Engineer: The target is a cupin domain-containing protein from the Terrabacteria group: MRTRAVQAYKVIIPASRPQGEPALQAHEGYEWLYVLSGALRLVLGADDLVLRSGEAAEFETRVPHWFDRADAKRVELLSLFGPHGERMHVRARPTQR

The starting design is a 78-residue minibinder: GEKLEVIPKENGVEIFIKDDDGVKLKIKITPDEDGNLSIEVELPGQVPLKYLFELAEFFNNVEFDSWEEFVEELKEQQ

In silico complex, binder last:
């Protein structure tokens, strides 16, 4: 059996997990995040952001980054990883601020 | 320290990273009807996010002829 396509990860941060202190990581690659439910705190370079359901971030993972729940609720998100410079053809849904 | 555990399931495999405080990372992998992998990652503890990247590299670069071979490859990582 062979894998035929790379699947996006469904990532779950449970409500039972204590919120942590930022522990930034940097590594070669590219990442795309899309929040399915809840609120995600994303620390990315100098930015400390909250992404809510339907919001997304794209970044080169050489930028120091870390994420956790932004509040007491469980977070679900989709995560895609690619090699440095690899372009992903994703149609972005309009995001309202 | 950290320990890696691979548990085969009837329709998939579960992978755990544990330390003295308990489970920090749980990965559930199930094959779909088309042979693709459905990967769900639960983060009950804080882990370096590079683990998620390293997991993605592993799945993007591994080829195997059967599910049993895949599970045996994962067990070599324990």
């Amino acid at each position: 059996m062979r894998t035929r396509a790379v699947q996006a990860y469904k990532v779950i941060i449970p409500a039972s997990r204590p919120q942590g202190e930022p522990a930034l990581q940097a590594h070669e690659g590219y990442e795309w995040l899309y929040v399915l439910s809840g609120a995600l705190r994303l620390v990315l370079g100098a930015d400390d952001l909250v992404l809510r359901s339907g919001e997304a971030a794209e970044f080169e993972t050489r930028v120091p980054h870390w994420f956790d729940r932004a509040d007491a609720k469980r977070v679900e998100l989709l995560s895609l990883f690619g090699p440095h410079g690899e372009r992903m053809h994703v149609r972005a849904r309009p995001t309202q601020r | 320290g950290e320990k890696l555990e691979v548990i085969p399931k009837e329709n998939g495999v579960e992978i755990f990273i544990k330390d003295d405080d308990g489970v920090k990372l749980k990965i559930k992998i199930t094959p779909d009807e088309d042979g693709n992998l459905s990967i769900e990652v639960e983060l009950p503890g804080q882990v370096p996010l590079k683990y998620l990247f390293e997991l993605a590299e592993f799945f993007n670069n591994v080829e195997f002829d059967s599910w049993e071979e895949f599970v045996e490859e994962l067990k070599e990582q324990q």

How does it sit?

Analyst: The structures and effects on binding are all computed, so treat them as plausible estimates rather than measurements. The binder's fourth strand pairs with a target strand: I39, V41 and the following loop residue L43 make backbone hydrogen bonds with target K10 and I12. That loop also reaches target R17, W66 and D68. Alongside, the binder's first helix sets L49 against target W66 and F67, and L52, F53 and A56 against target F81.

Engineer: Call the best design so far the template. What does the first trial, E40G, do?

Analyst: It is expected to hurt badly. Binder E40 lies against target I12, and with glycine there is no reliable bound arrangement. Losing the side chain and loosening the pairing strand could both contribute.

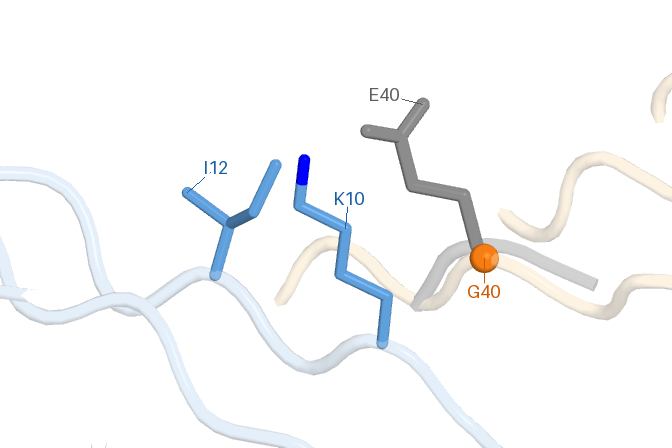
E40G beside target K10 and I12, with the old side chain gray, the new residue orange and target residues blue. In every panel, a dashed line is a polar contact in that particular model; only those that persist from model to model count as bonds in the text.

Engineer: What about E63Q, D65M and W67F together?

Analyst: They underperform heavily in silico, leaving the binder's placement uncertain. In the template, loop residue D65 only grazes target M1, while E63 and second-helix W67 have no lasting target contact. The contacts don't explain the loss, and no single replacement can be blamed.

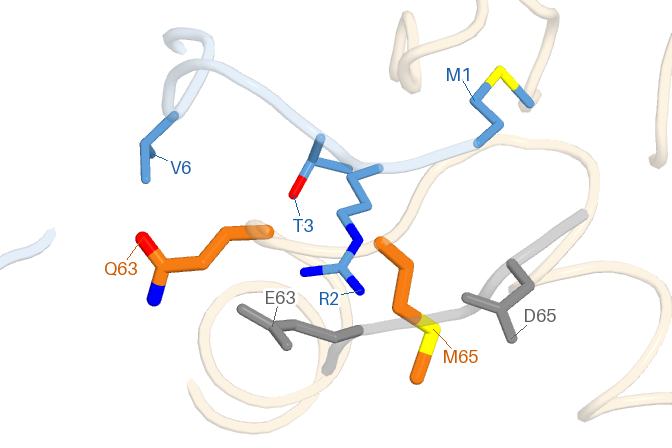
E63Q and D65M laid onto the earlier pose, with target M1, R2, T3 and V6.

Engineer: And V41I, in the pairing strand?

Analyst: It is predicted to strengthen binding greatly and joins the template. Like valine, isoleucine rests on target Y9 and makes backbone bonds with K10 and I12. Binder L37 gains a backbone hydrogen bond to target Q7, binder E40 shifts from target I12 to K10, and binder F53 reaches target G29, though binder L55 leaves Y9. The extra methyl group may improve the fit while preserving the beta-branching that strands favor.

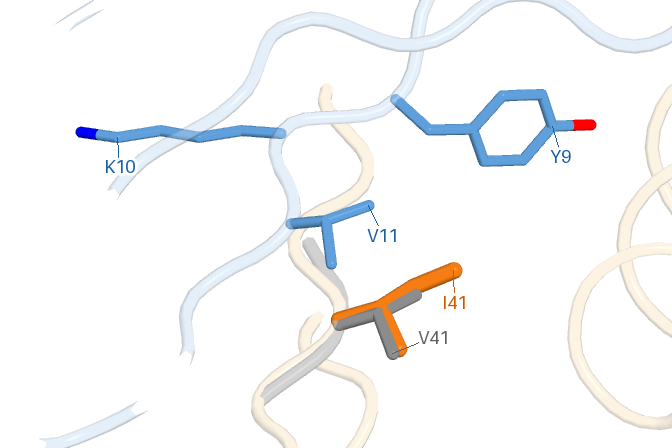
V41I with target Y9, K10 and V11.

Engineer: Next door, how does E42Q fare?

Analyst: Binding is predicted to weaken sharply. Binder E42 lies across target I12 and P14, whereas the glutamine variant finds no convincing position. The side chains are similar in size, so the negative charge may matter, though these contacts don't show why.

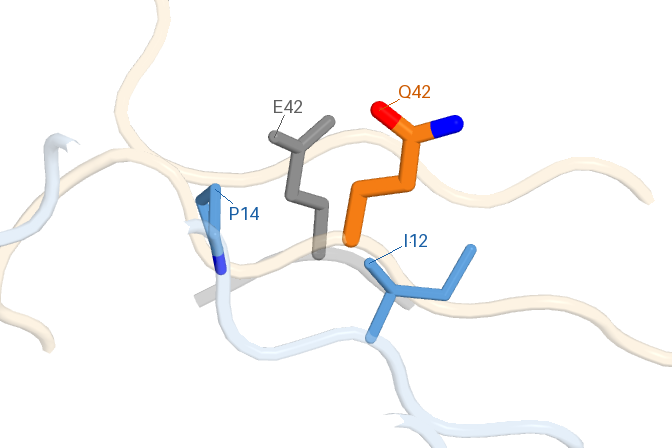
E42Q with target I12 and P14.

Engineer: What happens with I39M?

Analyst: It is expected to hurt a great deal. Binder I39 touches target Q7 and Y9 and pairs with the K10 backbone. Methionine keeps only Y9, and binder F59 and N60 lose contacts with target Y9 and F81, respectively. A flexible, unbranched side chain probably supports the strand less well.

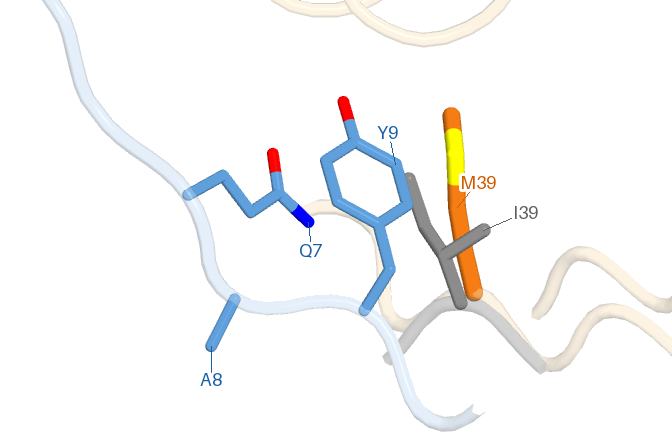
I39M with target Q7, A8 and Y9.

Engineer: And L49P, at the start of the first helix?

Analyst: This outperforms the template in silico and is carried forward. Leucine contacts target H65, W66 and F67; proline keeps the first two and adds Q25. Binder L52 takes over F67, binder K50 gains a backbone hydrogen bond to Q25, and binder F53 trades target G82 for T61. Proline is well tolerated at a helix's beginning, where its rigidity may help seat the helix.

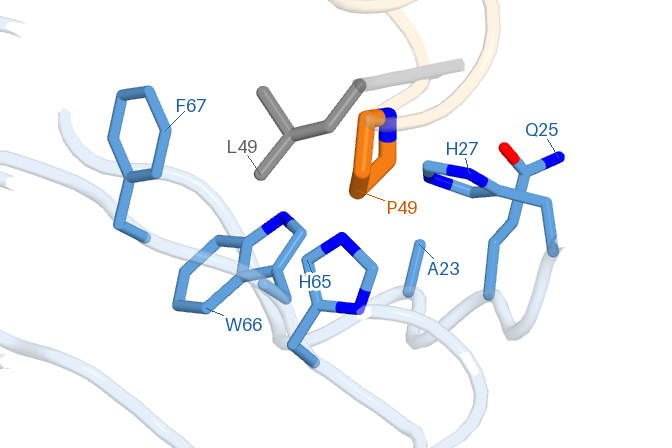
L49P with target Q25, H65, W66 and F67.

Engineer: At that helix's other end, what does N60Q do?

Analyst: It is predicted to weaken binding. Asparagine touches and hydrogen-bonds to target Y9 and also bonds to the F81 backbone. Glutamine bonds instead to target R4, A5 and Q7, suggesting that it is too long for the original arrangement.

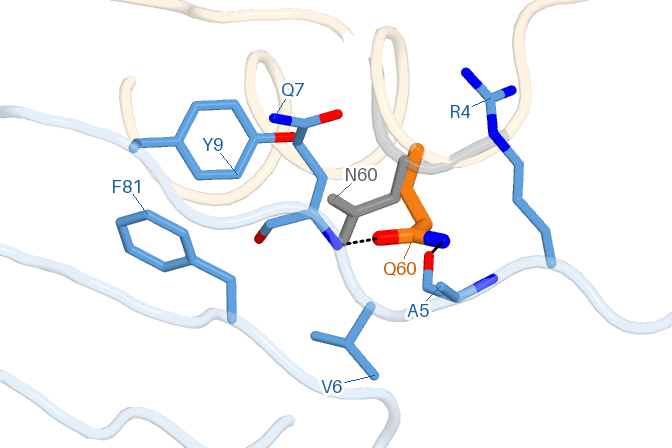
N60Q with target R4, A5, Q7, Y9 and F81.

Engineer: How about E57V, in the same helix?

Analyst: That underperforms in silico. Glutamate only brushes target G82 and P83, and valine only brushes F81. Binder F53 even regains target G82, so the contacts offer no clear explanation.

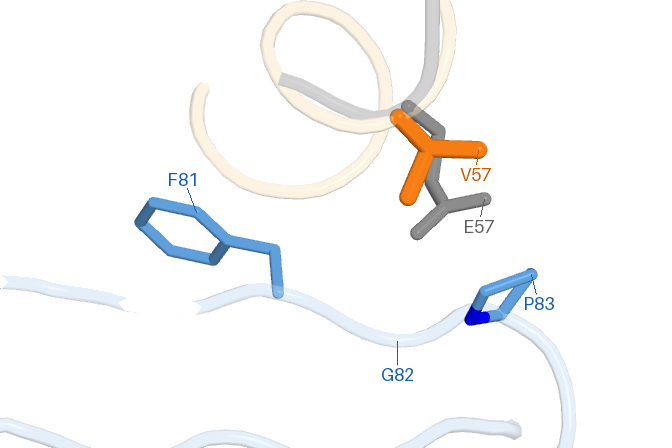
E57V with target F81, G82 and P83.

Engineer: What about G45D, in the loop between strand and helix?

Analyst: It is expected to hurt severely. The backbone of binder G45 hydrogen-bonds to target R17, but with aspartate no dependable complex emerges. Despite the nearby arginine, this turn may not accommodate aspartate's size or charge.

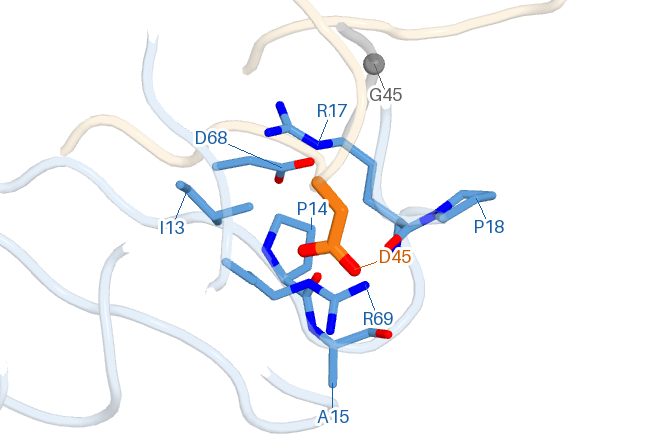
G45D laid onto the earlier pose, with target P14, R17, P18 and D68.

Engineer: And the trial combining L37I, L43H and F53Y?

Analyst: It underperforms by a wide margin in silico, with no trustworthy placement. In the template, L37 bonds to target Q7, L43 rests on target V11, and F53 lies among target H27, G29, T61 and F81. Added polarity at either of the latter two sites could disturb packing, but the effects can't be separated.

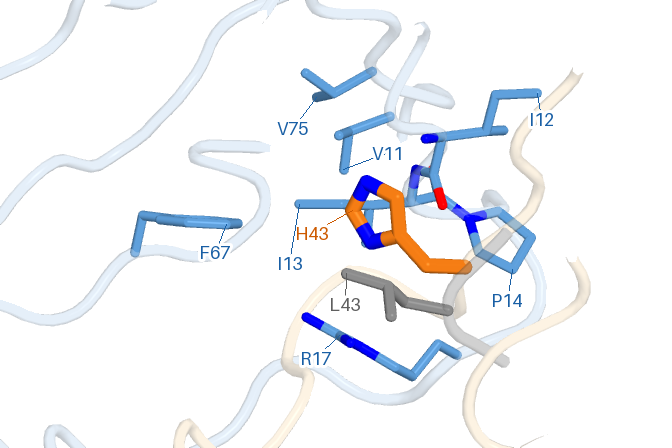
L43H laid onto the earlier pose, with target V11, I12, R17 and F67.

Engineer: Back on the strand, what does E40Q do?

Analyst: It is predicted to weaken binding greatly. Binder E40 now lies against target K10, and the glutamine variant has no well-defined bound position. Since glutamine preserves the length, I infer that the negative charge matters, perhaps by attracting that lysine.

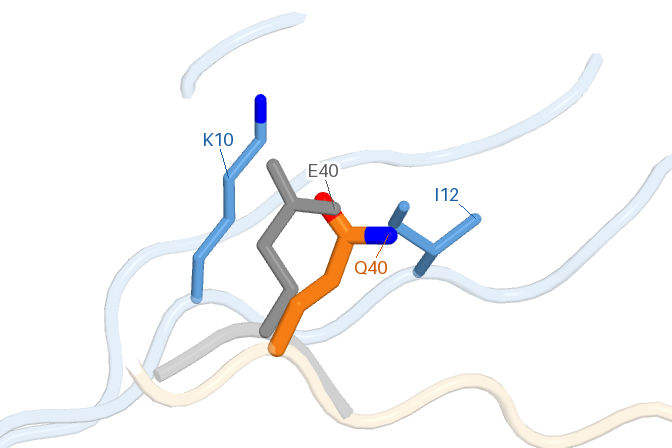
E40Q with target K10 and I12.

Engineer: How does I39W compare?

Analyst: It is expected to hurt badly. Isoleucine's contacts with target Q7, Y9 and K10 give way to an uncertain complex. Taken with methionine, tryptophan suggests that this site needs a compact, beta-branched side chain.

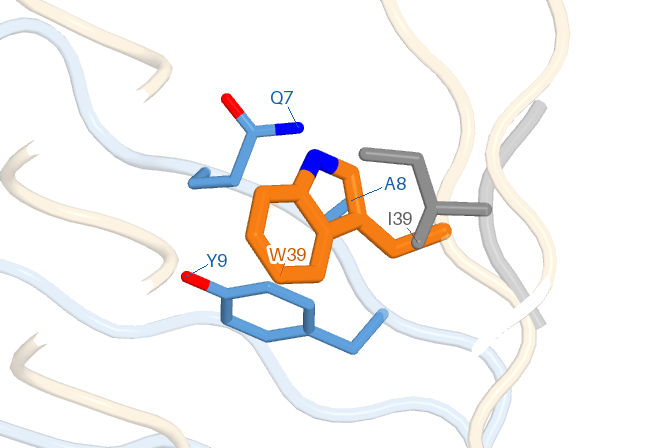
I39W with target Q7, A8 and Y9.

Engineer: And L43Q on its own?

Analyst: In silico, it underperforms severely. Binder L43 covers target V11 while its backbone bonds to target I12 and R17. With glutamine the binder cannot be placed reliably, plausibly because a polar amide suits that hydrophobic spot poorly.

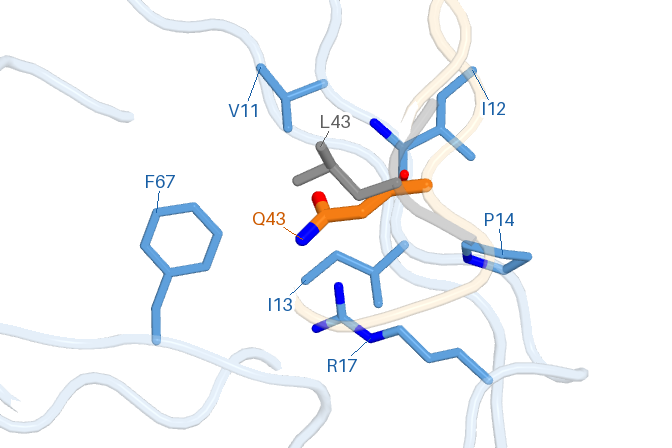
L43Q laid onto the earlier pose, with target V11, I12, R17 and F67.

Engineer: What comes of G45A, E73I and K75L together?

Analyst: They are expected to help, and all three enter the template. Binder A45 keeps the backbone bond to target R17, while positions 73 and 75, in the second helix, make no lasting target contact before or after. Binder L43 gains target F67, and binder N60 loses its packing against Y9 but keeps its hydrogen bonds. Alanine may steady the loop, or the other replacements may affect the binder's fold; none can be credited alone.

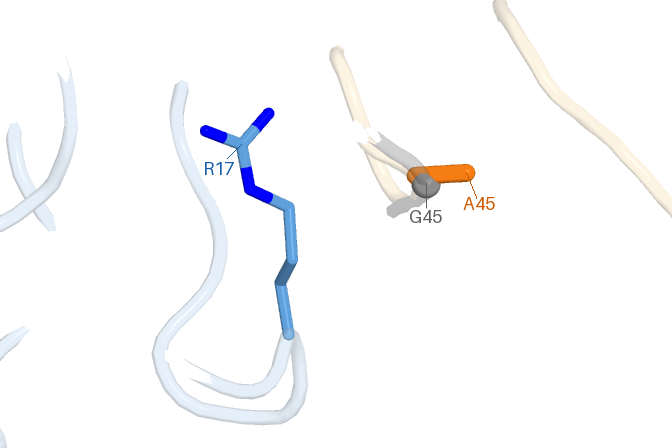
G45A with target R17.

Engineer: What about P49R?

Analyst: Binding is predicted to weaken. Arginine forms a salt bridge with target E31 and contacts Q25 and F67, but gives up proline's contacts with H65 and W66. Binder L43 and L52 also lose target F67. The new charge pair apparently doesn't repay the lost packing and rigidity.

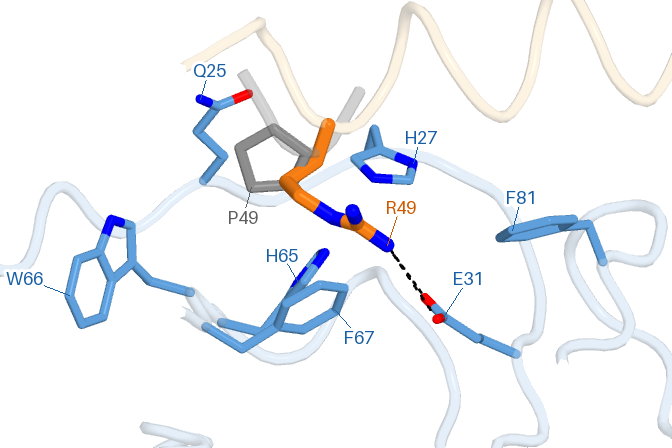
P49R with target Q25, E31, H65, W66 and F67.

Engineer: And E40A?

Analyst: It is expected to hurt greatly. Alanine removes the acidic side chain lying against target K10, and no credible bound arrangement remains. Glycine, glutamine and alanine all lack the carboxylate, which points to that group as the important feature.

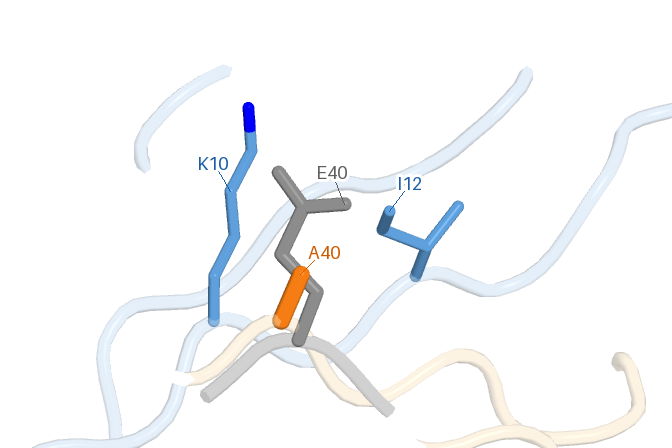
E40A laid onto the earlier pose, with target K10 and I12.

Engineer: What does E33D do?

Analyst: Predicted binding is essentially unchanged, so the template keeps E33. Neither acid holds a steady target contact from this binder loop, which probably explains the indifference.

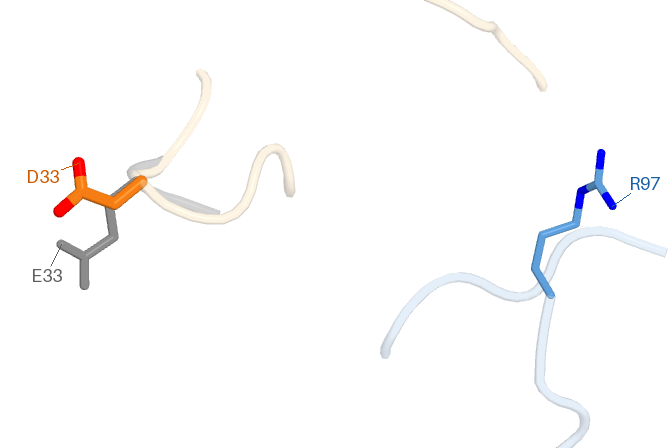
E33D with target R97.

Engineer: Which design comes out best overall?

Analyst: The one carrying V41I, G45A, L49P, E73I and K75L: GEKLEVIPKENGVEIFIKDDDGVKLKIKITPDEDGNLSIEIELPAQVPPKYLFELAEFFNNVEFDSWEEFVEILLEQQ

It far outperforms the starting design in silico, and its interface is predicted with confidence.

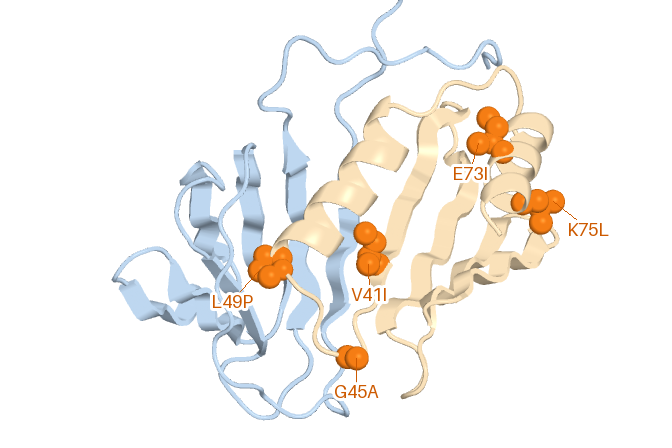
The whole final complex, with the target pale blue, the binder pale orange and side chains that differ from the start as orange spheres.

Engineer: So what does this target want from a binder?

Analyst: The predictions favor a strand paired with the backbone of target K10 and I12, with isoleucines at binder positions 39 and 41 against target Y9 and glutamates at 40 and 42. In the binder's loop, they favor hydrophobic L43 against target V11 and F67, and a small residue at 45 beside target R17. The binder's helix does best starting with P49 against target Q25, H65 and W66. It then presents nonpolar L52, F53 and A56 to target F81, and the short amide of N60 to target Y9 and the F81 backbone.

They disfavor neutralizing binder positions 40 or 42, long or bulky side chains at 39, a polar one at 43, aspartate at 45, arginine at 49, valine at 57 and a longer amide at 60.